Q: A tyrosine sits on a target helix, amid a patch of hydrophobic and charged side chains. The target is an antibiotic biosynthesis monooxygenase from Nitrososphaeria, and the binder is a nanobody.

The target sequence is: MEKTNENSSFRVLATLEAKSESRQELMDFLVSLVIPARKEEGNISYDLYRSTQNPNEFLFDEVWRTKGDFDRHYDSLKSQNNRERVRGLLAKPLEINTYLRVTE

The starting nanobody is: QVQLVESGGGLVQAGGSLRLSCAASGIIYRIDTMAWYRQDPGKQRALVARITYGGSTNYDDSVKGRFTISRDNAKNTVHLQMNSLKPEDTAVYYCNADGGPFGSEYWGQGTQVTVSS

The two are predicted to dock like this:
């Protein structure tokens, strides 16, 4: 049985690293995901950052109402027709870490 | 880096059983699909069995009723229970995994299964 999501929102930190020659192409693609993701059911926030220490590294900081809302987003990304092209831009596999809030 | 490590292959007499296991290591949130493929000399790898994160399975017709694929999502492992083995099941078996959105396809190094008469 699902509880209210406001006290247990689901945070996702997703790290992507571009191959050096593909940095701009990856960044343009990642930027294009932001507005659609913010419109998805259950999205609370969805922001993209570039690392100040590694110019090829990008971070999505995402907050979702539930894990299930994130999983639906995850599934929709997997079904997109650009998956193989985007995979070719990455220096290493997508890293996803998830968190529950422990402070108010 | 994600790495798939197979185990459980070997030599077995016809009619016997083997259980193949494959563990994925590395930084992984969710592996959407895990599968076992076989490769015969000079041929492309062929699907034996596939299982999704949600537990849906698909089998090659030649192994239905004899082989069972299962997975443990918490441990990122997949198993192939191979019963009623026949000499024609002899092959190298490869573990395969789909790494999710923008995901890489990952392959193990393969494990030999040999079924003697």
């Amino acid at each position: 049985m699902e509880k209210t999501n406001e006290n247990s929102s689901f945070r996702v930190l997703a790290t992507l690293e571009a191959k050096s020659e593909s940095r701009q192409e990856l960044m343009d693609f990642l930027v294009s995901l932001v507005i659609p993701a913010r419109k998805e059911e259950g999205n609370i926030s969805y922001d993209l950052y570039r690392s100040t220490q590694n110019p090829n590294e990008f971070l999505f900081d995402e907050v979702w109402r539930t894990k299930g809302d994130f999983d639906r987003h995850y599934d929709s990304l997997k079904s997109q027709n650009n998956r193989e092209r985007v995979r070719g831009l990455l220096a290493k596999p997508l890293e996803i870490n998830t968190y529950l809030r422990v402070t108010e | 880096q994600v790495q798939l490590v197979e185990s459980g292959g070997g030599l077995v007499q016809a009619g016997g059983s083997l259980r193949l296991s494959c563990a994925a290591s590395g930084i992984i949130y969710r592996i959407d699909t895990m599968a076992w493929y076989r490769q015969d000399p000079g041929k492309q790898r062929a699907l034996v069995a596939r299982i999704t994160y949600g537990g849906s399975t698909n089998y090659d017709d030649s192994v239905k009723g004899r082989f069972t694929i299962s997975r443990d999502n918490a441990k990122n492992t997949v198993h192939l229970q191979m019963n009623s083995l026949k000499p024609e099941d002899t092959a190298v078996y490869y573990c395969n995994a789909d790494g999710g959105p923008f995901g890489s396809e990952y392959w193990g190094q393969g494990t030999q299964v040999t079924v003697s008469s």

How does it meet that tyrosine?

A: Every structure and outcome here is computed, and none is measured. The tyrosine is target Tyr74, with each chain numbered sequentially rather than by an antibody scheme. Binder Tyr29 and Arg30, in the CDR1 loop, and Pro101, in CDR3, lie against it. Binder Phe102 sits among hydrophobic residues, while Asp32 and Asp98 pair with target Lys78. Each variant is compared with the baseline, the best design so far.

Q: What does p.Glu105Tyr do in CDR3?

A: Predicted binding is essentially unchanged. The glutamate only grazes target Arg87, whereas tyrosine rests against it and forms a hydrogen bond. The extra contact brings no clear benefit, so the edit is not kept.

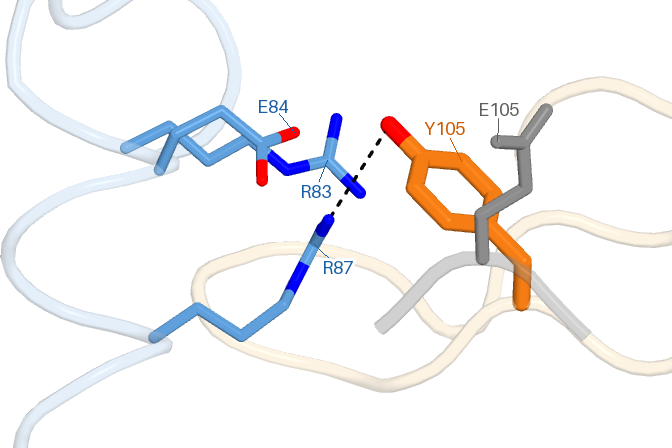
The p.Glu105Tyr edit, old side chain gray and new orange, with target Arg83, Glu84 and Arg87 in blue. These views use one predicted model apiece and draw its polar contacts as dashes; the text goes by what most predictions agree on, which may be fewer bonds.

Q: What about p.Tyr29Phe in CDR1 with p.Ser104Ala in CDR3?

A: Computed binding goes down sharply. Binder Tyr29 normally hydrogen-bonds to target Lys67 and Asp71 and nestles against Phe70, Tyr74, Ile96 and Thr98, while binder Ser104 hardly reaches target Arg87. The variant cannot be placed reliably, and this pair alone cannot show which edit is responsible.

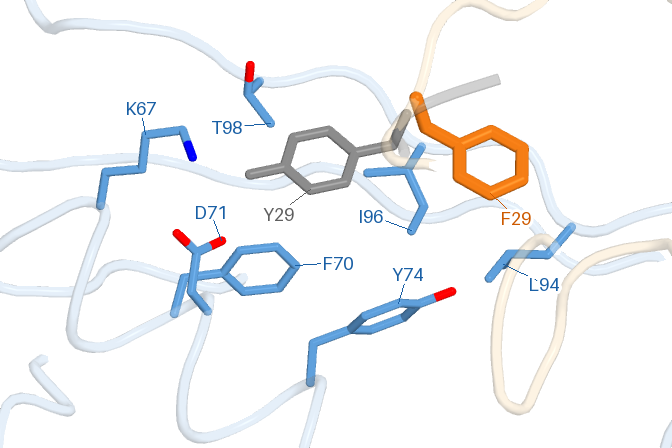
The p.Tyr29Phe edit with target Lys67, Phe70, Asp71 and Tyr74.

Q: And p.Tyr29Phe alone?

A: Predicted binding is greatly reduced, again without a dependable pose. Phenylalanine keeps the ring but lacks the hydroxyl, which suggests that the hydrogen bonds to target Lys67 and Asp71 help anchor the loop.

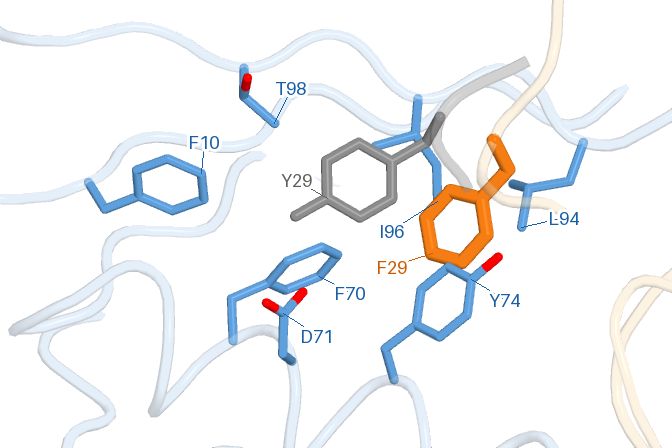
The p.Tyr29Phe edit overlaid on the baseline pose, near target Phe70, Asp71 and Tyr74.

Q: How does p.Gly100Arg fare in CDR3?

A: Computed binding drops steeply, and no convincing arrangement emerges. The glycine lies at the fringe of target Tyr74, Lys78 and Arg83. A long, positive side chain probably suits those two positive neighbours poorly.

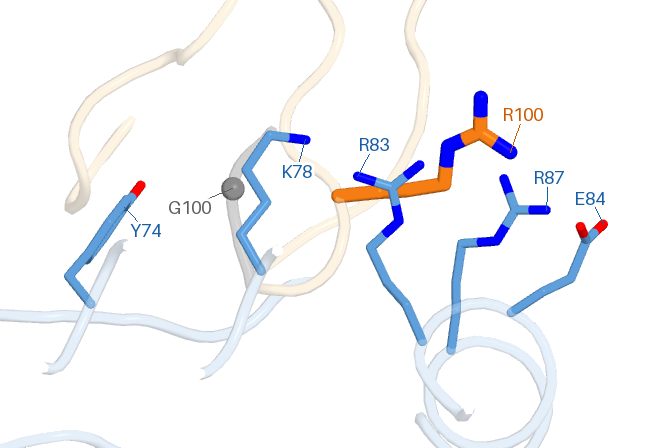
The p.Gly100Arg edit overlaid on the baseline pose, near target Tyr74, Lys78 and Arg83.

Q: And p.Gly100Asp, at the same position?

A: Predicted binding is improved, and this becomes the baseline. Where glycine makes only glancing contacts, aspartate rests against target Leu94. Binder Phe102 also reaches that leucine, and binder Asp32 gains packing and a hydrogen bond with target Tyr74. Negative charge may suit this region, but the new aspartate forms no salt bridge, so the benefit could come from the loops settling differently.

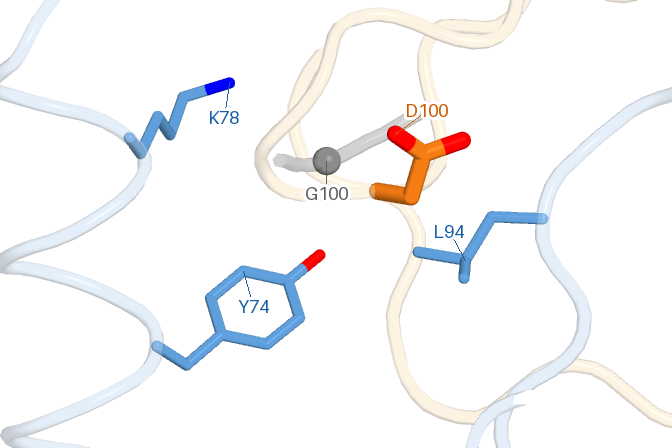
The p.Gly100Asp edit with target Tyr74, Lys78 and Leu94.

Q: What does p.Tyr29Phe do on this baseline?

A: Computed binding again falls a long way. The tyrosine still hydrogen-bonds to target Lys67 and Asp71, and without its hydroxyl the placement becomes uncertain. Binder Asp100 evidently does not compensate.

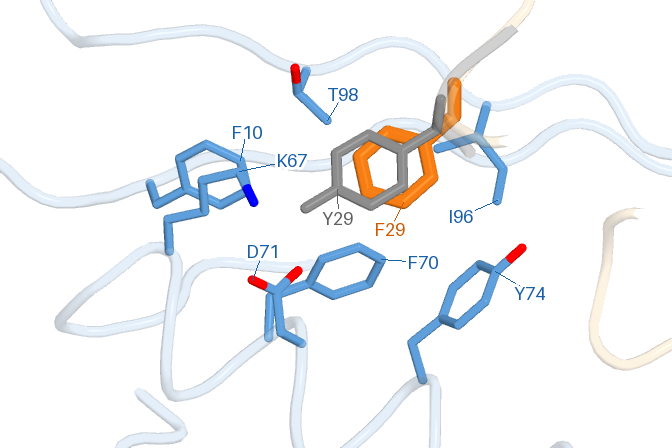
The p.Tyr29Phe edit among target Lys67, Asp71, Tyr74 and Ile96.

Q: What happens with p.Pro101Arg in CDR3?

A: Predicted binding is reduced. Proline lies against target Tyr74, Leu77, Lys78 and Leu94. Arginine keeps the first two contacts and adds Ile96, a salt bridge to Glu62 and a backbone hydrogen bond with Lys78. However, binder Ser104 loses its hold on target Pro93 and Leu94. Proline's rigidity may support the rest of the loop.

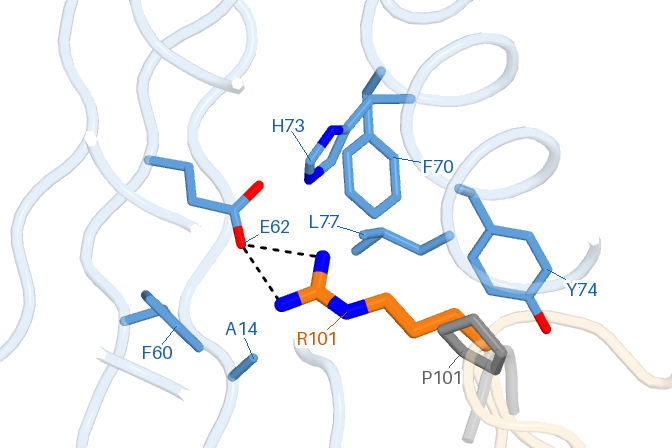
The p.Pro101Arg edit with target Glu62, Tyr74 and Leu77.

Q: How about p.Ile27His in CDR1?

A: Computed binding holds about level, so the baseline stays. Isoleucine skims target Ile96 and Asn97, while histidine meets Glu95 and hydrogen-bonds to Asn97. Losses elsewhere may offset this: binder Tyr29 stops packing against target Lys67, and binder Ser104 loses its bond to the backbone of target Leu94.

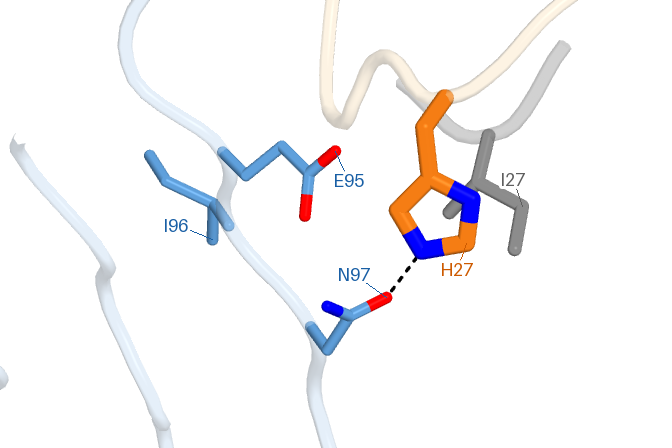
The p.Ile27His edit beside target Glu95, Ile96 and Asn97.

Q: What comes of p.Ser104Tyr in CDR3?

A: Predicted binding is much the same, and serine stays. Both residues touch target Pro93, but tyrosine trades the hydrogen bond to Leu94 for contact with Arg87 and Lys92. Elsewhere, the backbone of binder Pro101 gains a bond to target Arg83, binder Phe102 leaves target Leu16, and binder Glu105 loses its salt bridge to target Arg87. These changes appear to cancel.

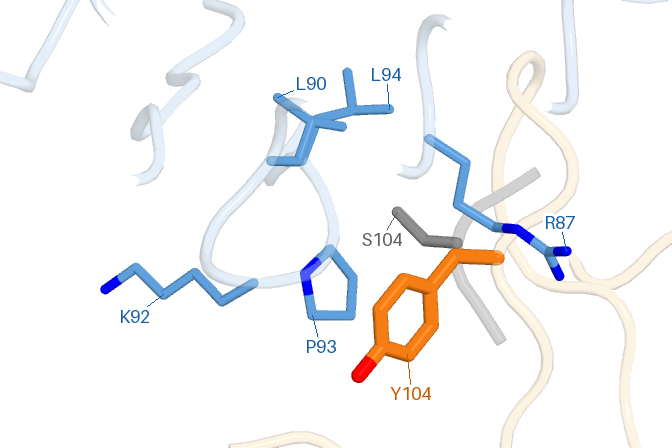
The p.Ser104Tyr edit with target Arg87, Lys92, Pro93 and Leu94.

Q: And p.Ile27Arg in CDR1?

A: It leaves predicted binding effectively unchanged and is not kept. Arginine lies against target Asn97, which isoleucine only brushes, and the backbone of binder Gly99 gains a hydrogen bond to target Tyr74. As with histidine, more contact along this strand seems to add little.

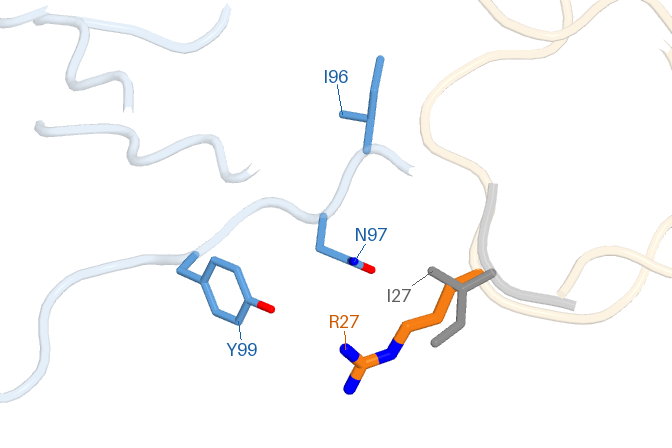
The p.Ile27Arg edit beside target Ile96, Asn97 and Tyr99.

Q: What is the effect of p.Tyr29Lys?

A: Predicted binding is severely reduced, with no trustworthy pose. Lysine could in principle pair with target Asp71, but it has no ring to fit against Phe70, Tyr74 and Ile96, and it would bring charge into largely hydrophobic surroundings.

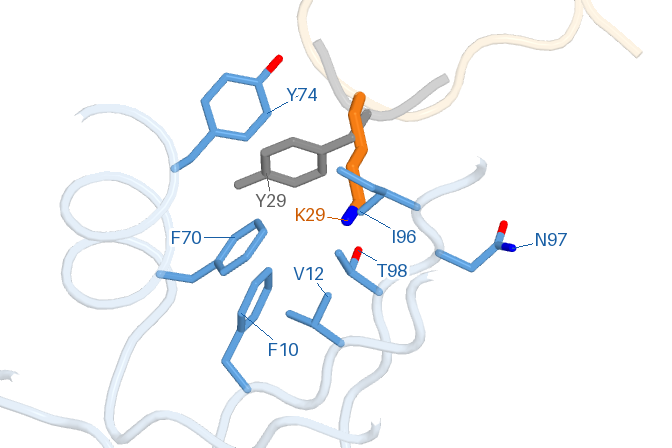
The p.Tyr29Lys edit overlaid on the baseline pose, near target Phe70, Tyr74 and Ile96.

Q: What about p.Asp100Gly with p.Glu105Asp, both in CDR3?

A: Computed binding goes up, and both edits enter the baseline. The restored glycine gives up contact with target Leu94 but makes backbone hydrogen bonds to Tyr74 and Lys78. Binder Pro101 swaps packing against target Lys78 for a backbone bond and reaches Ile96, while binder Phe102 leaves target Leu16. The shorter acid at position 105 loses the salt bridge to target Arg87.

This variant differs from the start only by p.Glu105Asp, which points to that edit as useful, although its own contacts here do not explain why.

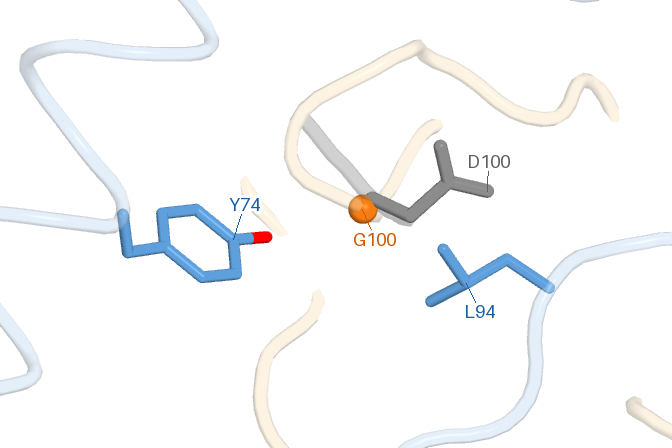
The p.Asp100Gly edit with target Tyr74 and Leu94.

Q: How does p.Arg30Lys fare in CDR1?

A: Computed binding goes down. Lysine keeps arginine's contact with target Tyr74 and its salt bridge to Asp75, and adds a backbone bond to Tyr74. But binder Asp32 loses its hydrogen bond to target Tyr74 and its packing there and against Lys78. Arginine's broad, flat tip may help position the loop in a way charge alone cannot.

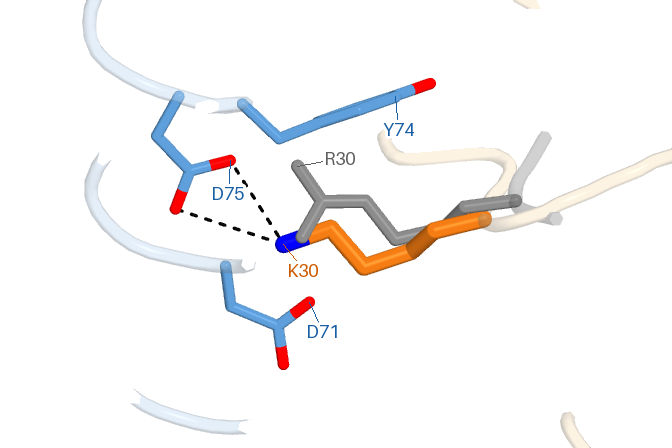
The p.Arg30Lys edit with target Asp71, Tyr74 and Asp75.

Q: And p.Ile28Thr in CDR1 with p.Gly103Tyr in CDR3?

A: Together they greatly reduce predicted binding and leave the pose unresolved. Binder Ile28 has no consistent target contact, and Gly103 only skirts target Arg83 and Arg87. A bulky ring might distort CDR3, or threonine might unsettle CDR1, but the effects cannot be separated.

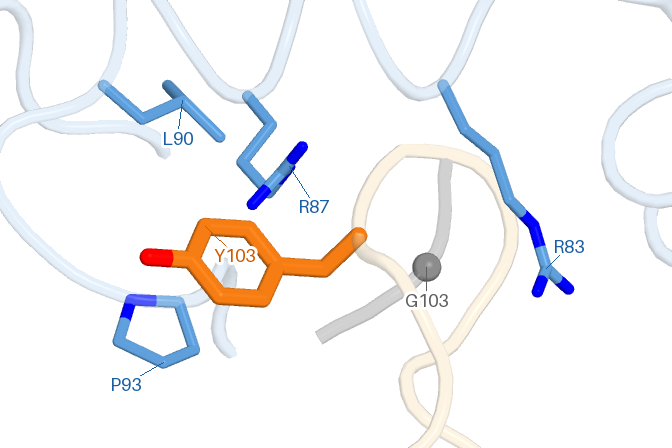
The p.Gly103Tyr edit with target Arg83, Arg87, Leu90 and Pro93.

Q: What do p.Ile28Leu and p.Pro101Gly do together?

A: Computed binding falls heavily. Neither residue at binder position 28 steadily engages the target. Glycine retains only traces of proline's contacts with target Tyr74, Leu77 and Lys78, and loses Leu94 and Ile96. Binder Arg30 and Asp32 also stop packing against target Tyr74, although new polar contacts appear elsewhere. Losing the proline ring is a plausible cause, but it is not isolated.

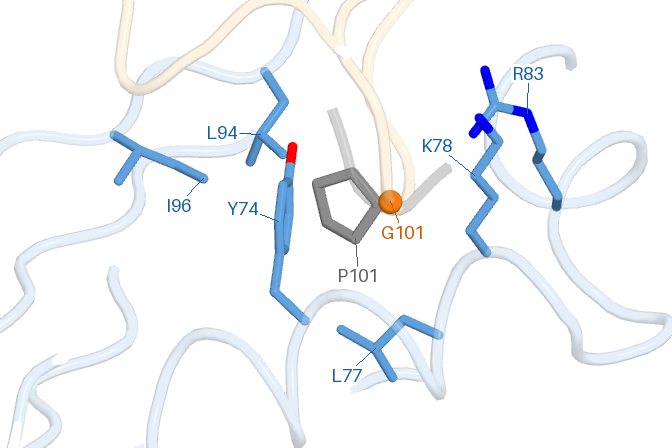
The p.Pro101Gly edit among target Tyr74, Leu77, Lys78 and Ile96.

Q: How about p.Arg30Tyr?

A: Predicted binding is much reduced, and the nanobody has no reliable placement. Tyrosine might still lie against target Tyr74, but a neutral ring cannot replace arginine's salt bridge to Asp75. Taken with the lysine variant, this suggests that both charge and shape matter.

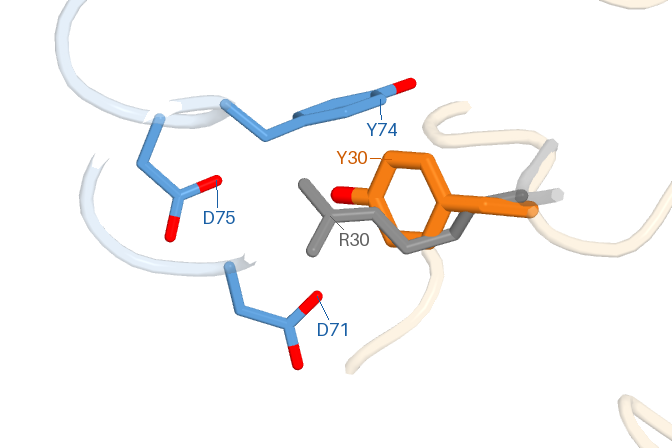
The p.Arg30Tyr edit overlaid on the baseline pose, near target Asp71, Tyr74 and Asp75.

Q: What happens with p.Gly99Ser in CDR3?

A: Predicted binding is improved, and serine joins the baseline. Glycine grazes target Tyr74, and serine only brushes Tyr74 and Lys78, so the contacts do not explain the gain. Serine may make the loop less flexible.

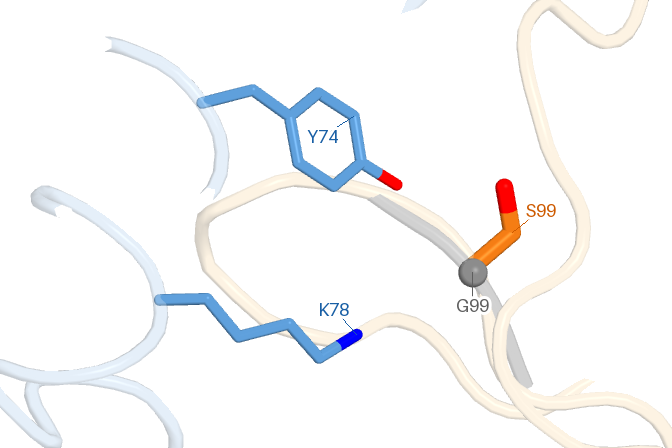
The p.Gly99Ser edit beside target Tyr74 and Lys78.

Q: And p.Tyr29Met?

A: Computed binding goes far down, with no credible pose. Methionine is hydrophobic, but it offers neither a flat ring for target Phe70 and Tyr74 nor a hydroxyl for Lys67 and Asp71. The site appears to want both.

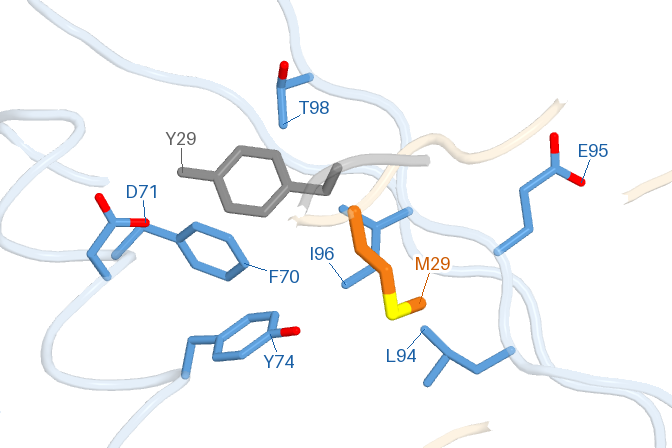
The p.Tyr29Met edit overlaid on the baseline pose, near target Phe70, Asp71 and Tyr74.

Q: What about p.Gly100Leu with p.Phe102Arg in CDR3?

A: Predicted binding is strongly reduced, and the nanobody adopts a different pose. Leucine touches target Ile96 in place of glycine's backbone bonds to Tyr74 and Lys78. Phenylalanine sits among target Phe29, Leu33, Leu77, Val86 and Leu94, whereas arginine scarcely reaches Leu94 and Glu95. That hydrophobic pocket probably disfavours a charge, though either edit could contribute.

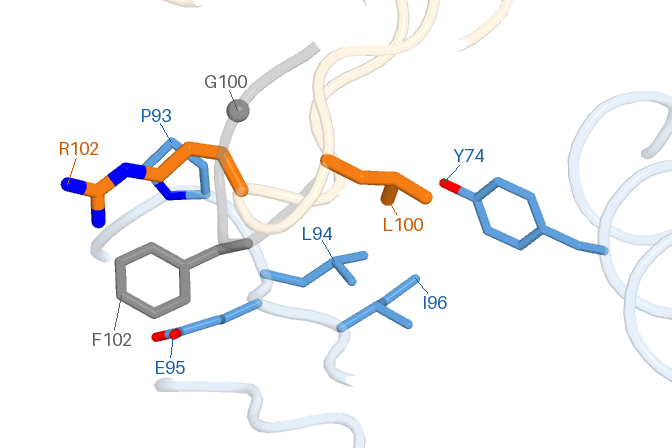
The p.Gly100Leu and p.Phe102Arg edits, with the baseline binder overlaid on the variant's pose, near target Tyr74, Leu94, Glu95 and Ile96.

Q: Which design is best overall?

A: It is the one carrying p.Gly99Ser and p.Glu105Asp, with position 100 back to glycine. Its predicted binding is greatly improved over the start, and its interface is modelled with moderate confidence. In this model, binder Asp105 forms salt bridges with target Arg83 and Arg87.

Its sequence is: QVQLVESGGGLVQAGGSLRLSCAASGIIYRIDTMAWYRQDPGKQRALVARITYGGSTNYDDSVKGRFTISRDNAKNTVHLQMNSLKPEDTAVYYCNADSGPFGSDYWGQGTQVTVSS

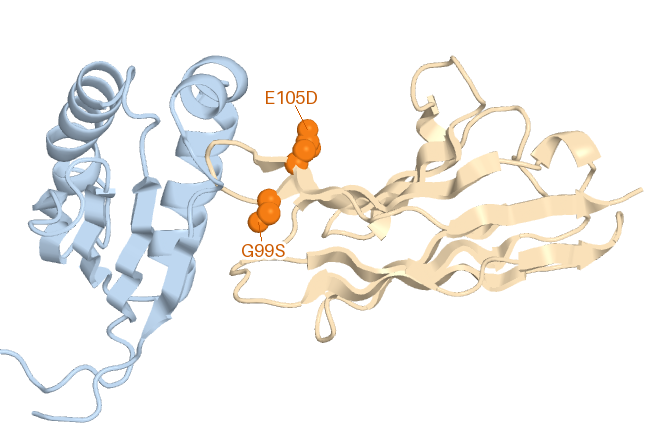
The whole final complex, target pale blue and binder pale orange, with side chains that differ from the start as orange spheres.

Q: What does this target want from a binder?

A: The predictions favour two loops gathered around target Tyr74. In CDR1, that means tyrosine at position 29, with both ring and hydroxyl, and arginine at 30 to pair with target Asp75. In CDR3, they favour proline at 101 and probably a hydrophobic ring at 102, though the latter is never edited alone.

Around that core, binder aspartates at 32, 98 and 105 meet the positive patch of target Lys78, Arg83 and Arg87. Serine is preferred to glycine at binder position 99, and either glycine or aspartate suits 100. Extra contacts from 27 or 104, or from tyrosine at 105, bring no clear predicted gain. The predictions argue against replacing binder Tyr29 or Arg30, even conservatively, and against putting arginine at 100, 101 or, less certainly, 102.